# Mutational analysis of a helical minibinder against a DUF4913 protein

The target was a DUF4913 domain-containing protein from Actinomycetes: MTNQLAHFEPFPEPPALILEYIAARSAEDSVVDGPAPWDLGALSPELIQPMPAWLDSVCRWLNRTYAWQPQDVIPPCWTKHEGLGYEIAALAFARTDAFADAGSVVIWHEQYDRFVARMNRVLGKAGDECRVGRHEDRPARFQLAAWPAQAPGGDEEPLLTERVEETAG

The starting design was an 80-residue minibinder: SEEELQRELRRLIKIWRKILQPHYARRRNTRRSLRAARGAGNEDDAEGYEAKLAHVEANIEENESHFEFRRAQIRAKYAQ

The two are predicted to dock like this:
Amino acid sequence: MTNQLAHFEPFPEPPALILEYIAARSAEDSVVDGPAPWDLGALSPELIQPMPAWLDSVCRWLNRTYAWQPQDVIPPCWTKHEGLGYEIAALAFARTDAFADAGSVVIWHEQYDRFVARMNRVLGKAGDECRVGRHEDRPARFQLAAWPAQAPGGDEEPLLTERVEETAG
Amino acid sequence: SEEELQRELRRLIKIWRKILQPHYARRRNTRRSLRAARGAGNEDDAEGYEAKLAHVEANIEENESHFEFRRAQIRAKYAQ
């Protein structure tokens, strides 16, 4: 009898630079005071550079492993849909962490399922073209002019800096 | 200074020992599974474990290469 489980593909590991960054942030003697790696818009150029290739491999792995229906497929142009980029980064890092125990694994699968639903709301009809490699831009749905362009936080620390600065307390 | 260099190297080594240790365990376990499959004559299972072993070894190679690059980078930072 053949062991079909021997052929299961492992989840793509983060790039070594990112693994080192994560470990350095969580070390007890941490001197790293940088953003969480899933906060894509806050990353330095050095940290963001390897992320697209890794996250693209994650998308391909998710599609091969879980995309049972056409609408489950993450489009190859995911980087052009900023909300998807943030969600995919979150799923990827959560997956790296979640498989430490069975409860976290179950929760991660629930979050993946909800992500697929949100992805379809974000893509709408453009999703059909995006999935076959013909990226279709999102139509403008709202304008940033409804928010003050010069909001007080434009050159300030993030509003939740307490989380970033906070030490065990 | 030499003290700062050694401090940075020790921190880097501590980080990478923690990162690499589960990879080395996974390699060891996969090698064990491969030997067992070969000993039983189960060629299909052996093929699966060979692919899994190649994947683990590629990950280890990438991670070790990055560690060596970072170690050299730190040493260059303090070189005369």

The site ran from the target's N-terminal segment, Met1 to Phe8, through a loop containing Pro10 and Glu13, to a helix presenting Glu20 among alanines and leucines, and on to the loop around Val31. The binder met this surface with two helices. None of these binders was made or assayed, and all structures and binding effects are predictions. At each step, mutations were introduced into the best binder so far, termed the reference, and the variant was compared with it.

## The target helix and its flanks

The first step was D44G/H66D. Binder Asp44 only grazed target Thr2 and His7, whereas His66 lay against target Ala16 and Leu17 and hydrogen-bonded to Glu20. The calculation strongly disfavored the pair, and no reliable pose emerged. An aspartate beside Glu20 would probably be repelled, although the glycine may also have destabilized the binder's second helix.

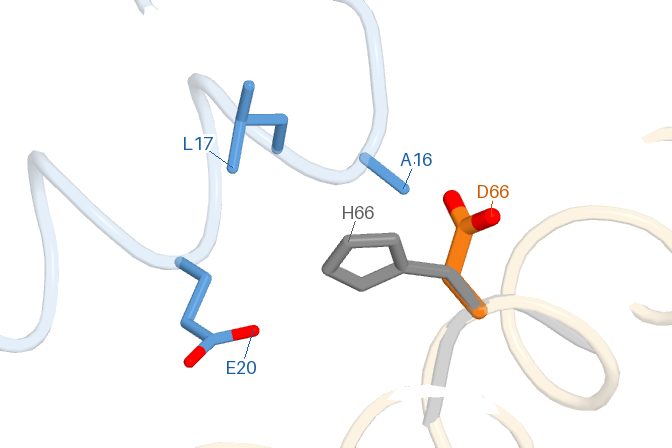
H66D laid onto the reference pose, with the old side chain in gray, the new one in orange and target Ala16, Leu17 and Glu20 in blue. Here and below, any dashes link polar atoms that lie close in one sampled model; the text goes by what most predictions agree on, which may be fewer bonds.

In R11H/D45M, the binder exchanged an arginine resting on target Val31 and an aspartate that touched target Asn3 and hydrogen-bonded to its backbone. The variant was inferior by the score. It could not be placed confidently; methionine's inability to replace the carboxylate's hydrogen bond was one possible cause.

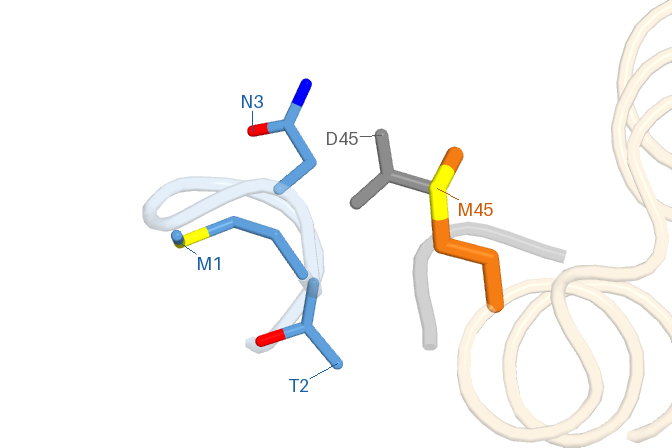
D45M beside target Met1, Thr2 and Asn3.

R11L/E62V replaced the same arginine, along with a glutamate that brushed target Pro15 and Ala16. Predicted binding was essentially unchanged, and the reference stood. Binder Leu11 skimmed target Ala27, Asp29 and Ser30, while Val62 had no lasting partner, suggesting that neither original side chain was essential.

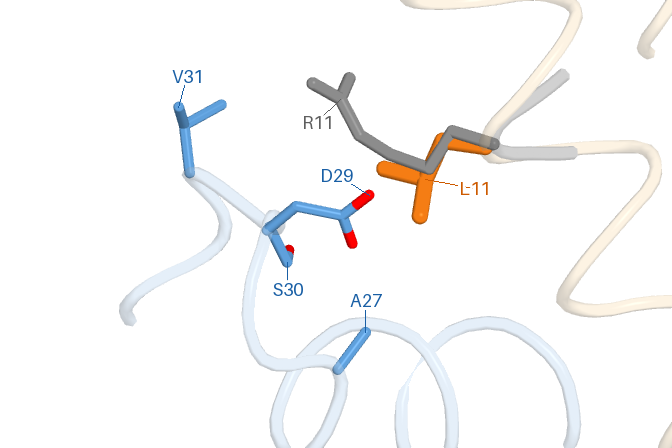
R11L with target Ala27, Asp29, Ser30 and Val31.

G48V added a side chain where the binder had scarcely reached target Ala6 and His7. The calculation was indifferent, so it was not retained. Val48 settled against target Ala6, and binder Lys52 gained a hydrogen bond to the backbone of target Phe8. Lost packing of binder Asp45 and His55 on target Asn3 and Pro10 may have offset these gains.

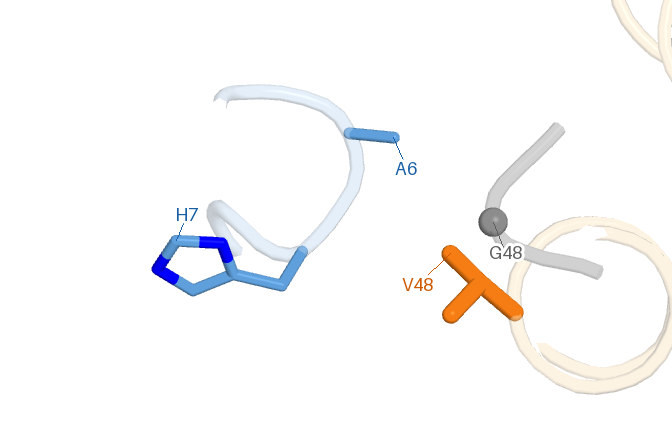
G48V near target Ala6 and His7.

The next step, L12Y, enlarged a first-helix leucine in marginal contact with target Glu20. This variant was expected to be a much weaker binder. Without a dependable pose the cause remained uncertain, but tyrosine may have crowded Glu20 or disturbed packing between the binder's helices.

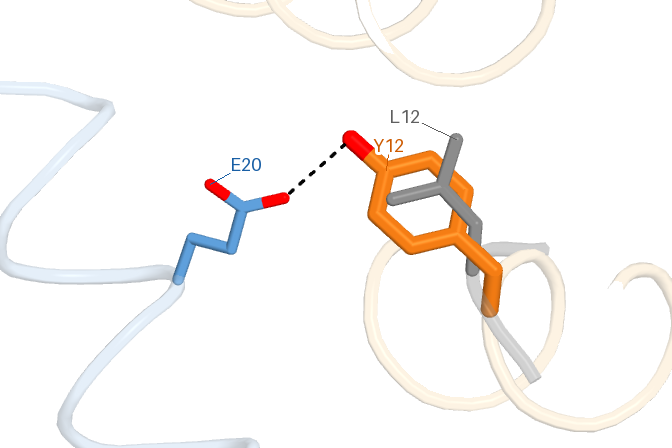
L12Y beside target Glu20.

## The N-terminal segment and the Pro10 loop

N42R/D45A altered two binder residues that hydrogen-bonded to the target backbone, loop residue Asn42 at Met1 and Asp45 at Asn3. Together the mutations were expected to hurt. Arg42 packed against target Met1 and Ala45 hardly reached it, with neither bond preserved. Exposed backbone here probably suited short polar partners.

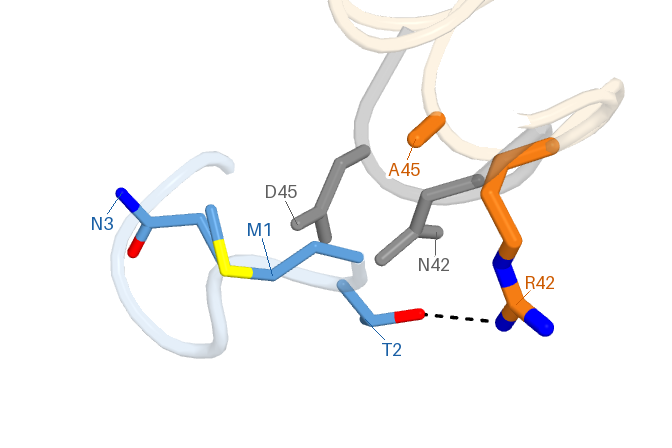
N42R and D45A with target Met1, Thr2 and Asn3.

K52F replaced a second-helix lysine lying loosely beside target Leu5, Ala6 and Phe8. The score put it about level with the reference, which was kept. Phe52 reached target Pro10, but binder Asn42 lost its bond to target Met1 and Tyr49 its packing on target Ala6, apparently an even trade.

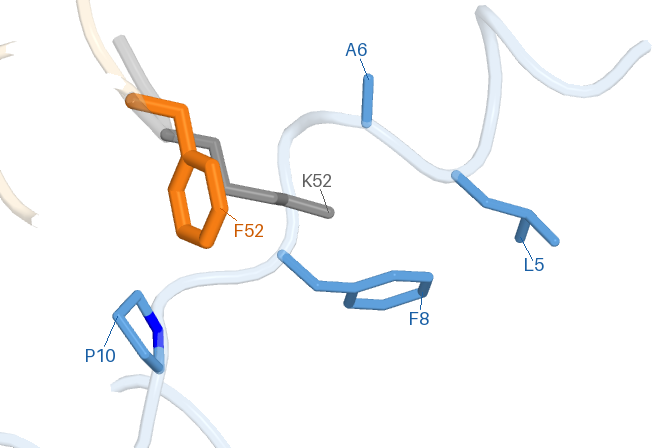
K52F among target Leu5, Ala6, Phe8 and Pro10.

## The Glu20 patch and outlying positions

Before H55E/R70Q, binder His55 rested on target Pro10, and Arg70 lay along target Glu20 in a salt bridge. The double mutant was far inferior by the score and had no trustworthy pose. Glutamine cannot balance a negative charge, which offered a likely explanation, though the new glutamate could have contributed.

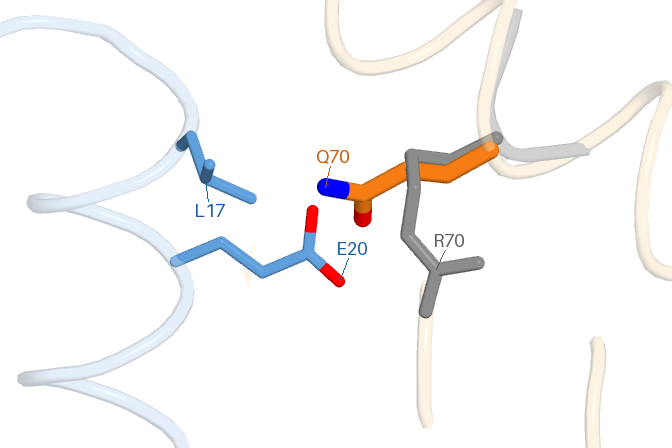
R70Q superimposed on the reference pose, with target Leu17 and Glu20.

E4A changed a residue near the binder's N-terminus that had no persistent contact with the target. The calculation favored it, and it became the reference. Ala4 had no steady partner either, so contacts did not explain the gain. Alanine's helix propensity, or less negative charge near an acidic target, might have mattered.

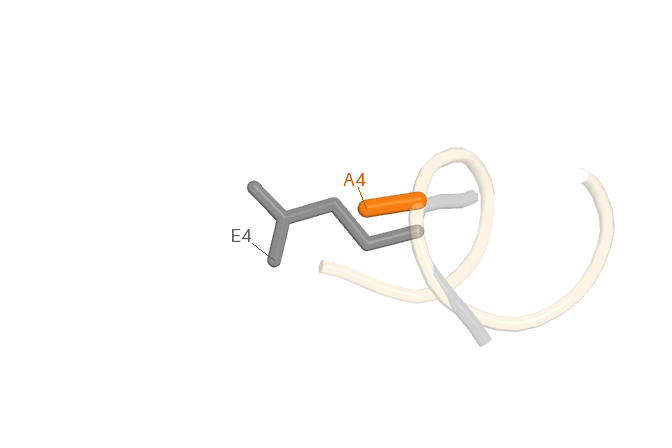
E4A, with no target residue close enough to be drawn.

I15W/W16F acted on neighbors in the binder's first helix. Ile15 touched target Ala24, while Trp16 covered target Ala16 and Glu20 and hydrogen-bonded to the latter. A much weaker binder was expected, and its placement was unresolved. Tryptophan may have been too bulky at position 15, and phenylalanine lacks the indole NH that can donate a hydrogen bond.

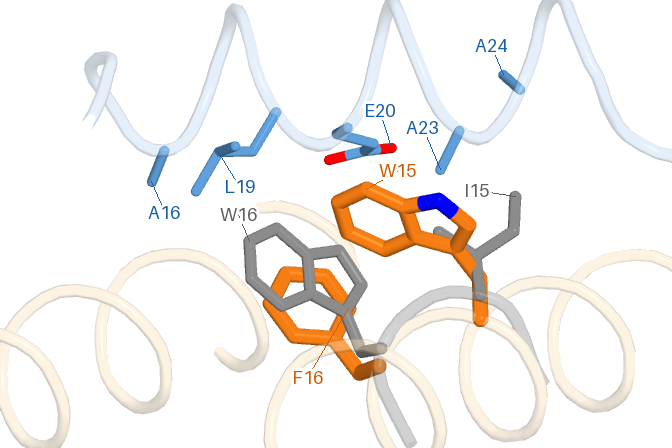
I15W and W16F laid onto the reference pose, with target Ala16, Leu19, Glu20, Ala23 and Ala24.

R70H changed only the binder's salt-bridge partner for target Glu20. It was heavily disfavored by the calculation, which found no convincing pose. Histidine is shorter than arginine and mostly neutral, so this result, like the glutamine variant, suggested a need for positive charge with sufficient reach.

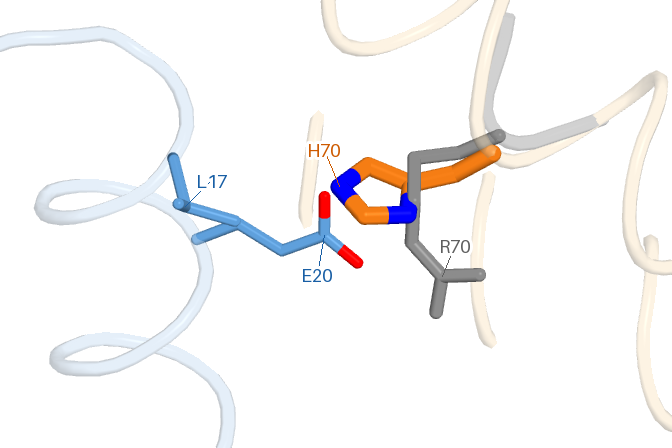
R70H overlaid on the reference pose, beside target Leu17 and Glu20.

W16K/D44H combined distant positions. Binder Trp16 contacted target Ala16 and Glu20, and in this reference Asp44 touched target Thr2 and made hydrogen bonds, one through backbone, to His7. The combination was inferior by the score. Neither new residue held a steady contact. Elsewhere, binder Ile15 displaced Ile19 on target Ala23, Asp45 displaced Lys52 on target Ala6, and Tyr49 bonded to target Asn3. The binder may have shifted on losing the tryptophan, but the two mutations were not separated.

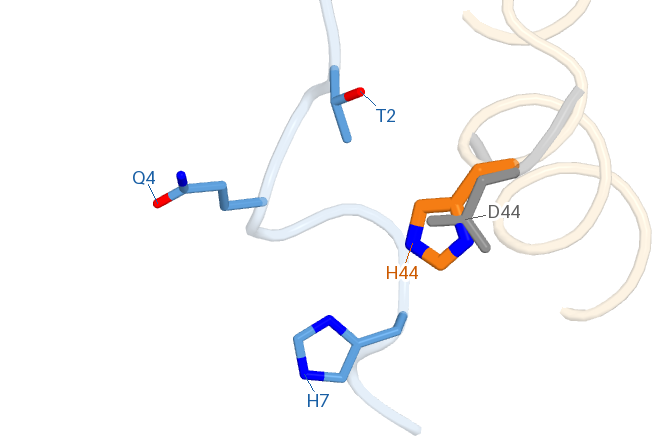
D44H with target Thr2, Gln4 and His7.

I15L/I19R replaced two binder isoleucines, the first on target Ala24 and the second on target Leu19 and Ala23. The mutations were expected to hurt severely, and no reliable complex was obtained. Placing a charged arginine against this nonpolar patch was a plausible cause, although leucine's different shape could also have mattered.

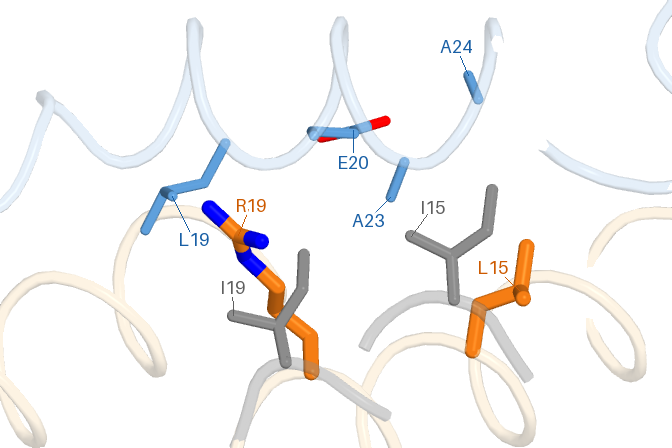
I15L and I19R laid onto the reference pose, with target Leu19, Glu20, Ala23 and Ala24.

## The surfaces around His7 and Leu19

R35A/D44H paired a binder arginine that had no stable target partner with the aspartate contacting target Thr2 and His7. This variant was superior by the score, and both mutations were carried forward. Ala35 remained out of steady contact, whereas His44 packed against target Thr2, Gln4 and His7, hydrogen-bonded to Gln4 and kept the backbone bond to His7. The ring's broader contact may have helped, but D44H had not made these contacts alongside W16K, and a contribution from R35A could not be excluded.

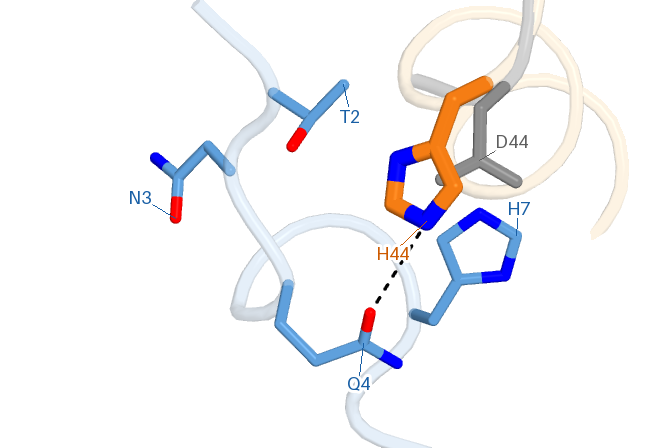
D44H among target Thr2, Asn3, Gln4 and His7.

I19V/H23F followed. Binder Ile19 lay on target Leu19 and Ala23, and His23 touched and hydrogen-bonded to target Glu13. The result was expected to be a stronger binder and became the reference. Val19 retained only the Leu19 contact, while Phe23 gave up the hydrogen bond and spanned target Glu13 and Leu19. The pair probably covered the leucine more effectively, though neither mutation was examined alone.

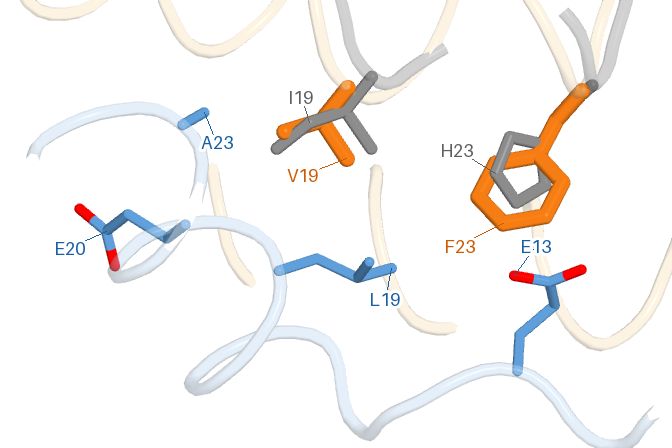
I19V and H23F with target Glu13, Leu19, Glu20 and Ala23.

H44D/H55W restored aspartate where binder His44 engaged target Thr2, Gln4 and His7, and enlarged the histidine on target Pro10. The calculation showed no real preference, leaving the reference in place. Asp44 kept hydrogen bonds to target His7 alone, Trp55 reached target Pro10 and Glu13, and binder Lys14 gained a salt bridge to target Asp29. Meanwhile, binder Gly48 lost its backbone bond to target His7 and Asn59 its packing on target Glu13, so gains and losses may have cancelled.

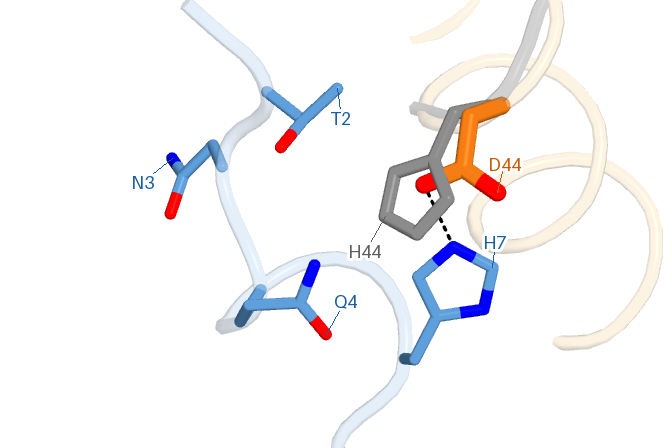
H44D beside target Thr2, Asn3, Gln4 and His7.

K18F/G48A changed a binder lysine hydrogen-bonded to target Ser26 and the glycine with a backbone bond to target His7. The score placed it far below the reference, and no confident placement was found. Since valine had been tolerated at position 48, loss of the polar lysine seemed the likelier cause. That tolerance, however, was seen before Gly48 had formed its bond to His7.

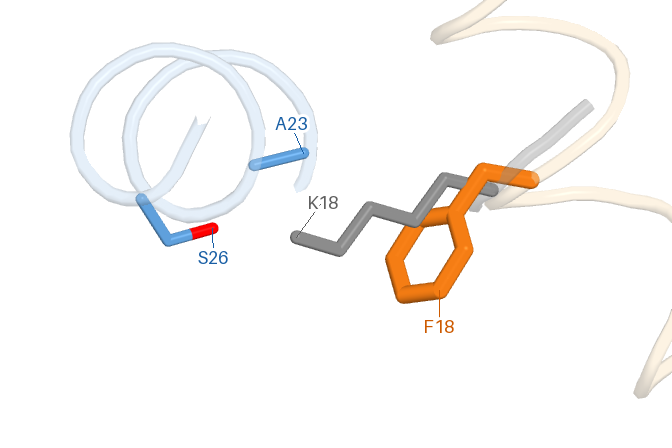
K18F superimposed on the reference pose, near target Ala23 and Ser26.

## The interface as a whole

The best design carried E4A/I19V/H23F/R35A/D44H, had a confidently modelled interface and was far superior to the start by the score: SEEALQRELRRLIKIWRKVLQPFYARRRNTRRSLAAARGAGNEHDAEGYEAKLAHVEANIEENESHFEFRRAQIRAKYAQ

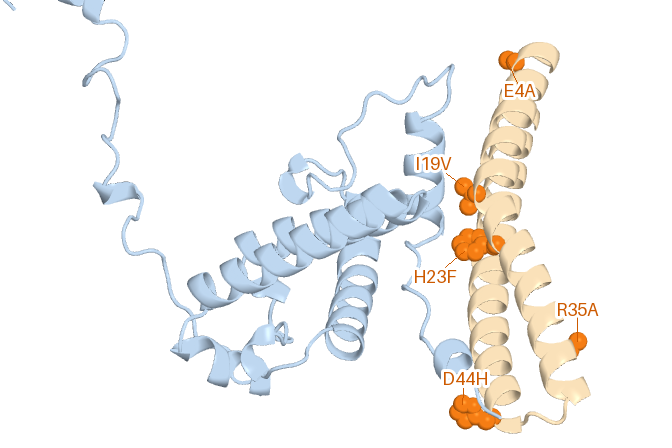
The final complex, with the target in pale blue, the binder in pale orange and side chains differing from the start as orange spheres.

The predictions favored a binder that met target Glu20 with a long cationic side chain, Arg70, supported by a hydrogen bond from His66 and packing from Ile15 and Phe67. Beside target Leu19, they favored the nonpolar binder pair Val19 and Phe23, with binder Arg26 bridging to target Glu13 and Lys18 bonding to target Ser26. The target's N-terminal segment suited polar partners for its backbone, notably binder Asn42 and Asp45, with His44 lying across target Thr2, Gln4 and His7. Binder positions 11, 52 and 62 accepted hydrophobic replacements without benefit.

The clearest changes to avoid, each isolated by a single mutation, were tyrosine at binder position 12 and histidine at 70. Paired mutations argued less directly against an acid at 66, a charge at 19 and replacement of Ile15, Lys18 or Asp45. Both variants lacking binder Trp16 were also disfavored, so the predictions supported keeping it, although it was not among the final design's steady contacts.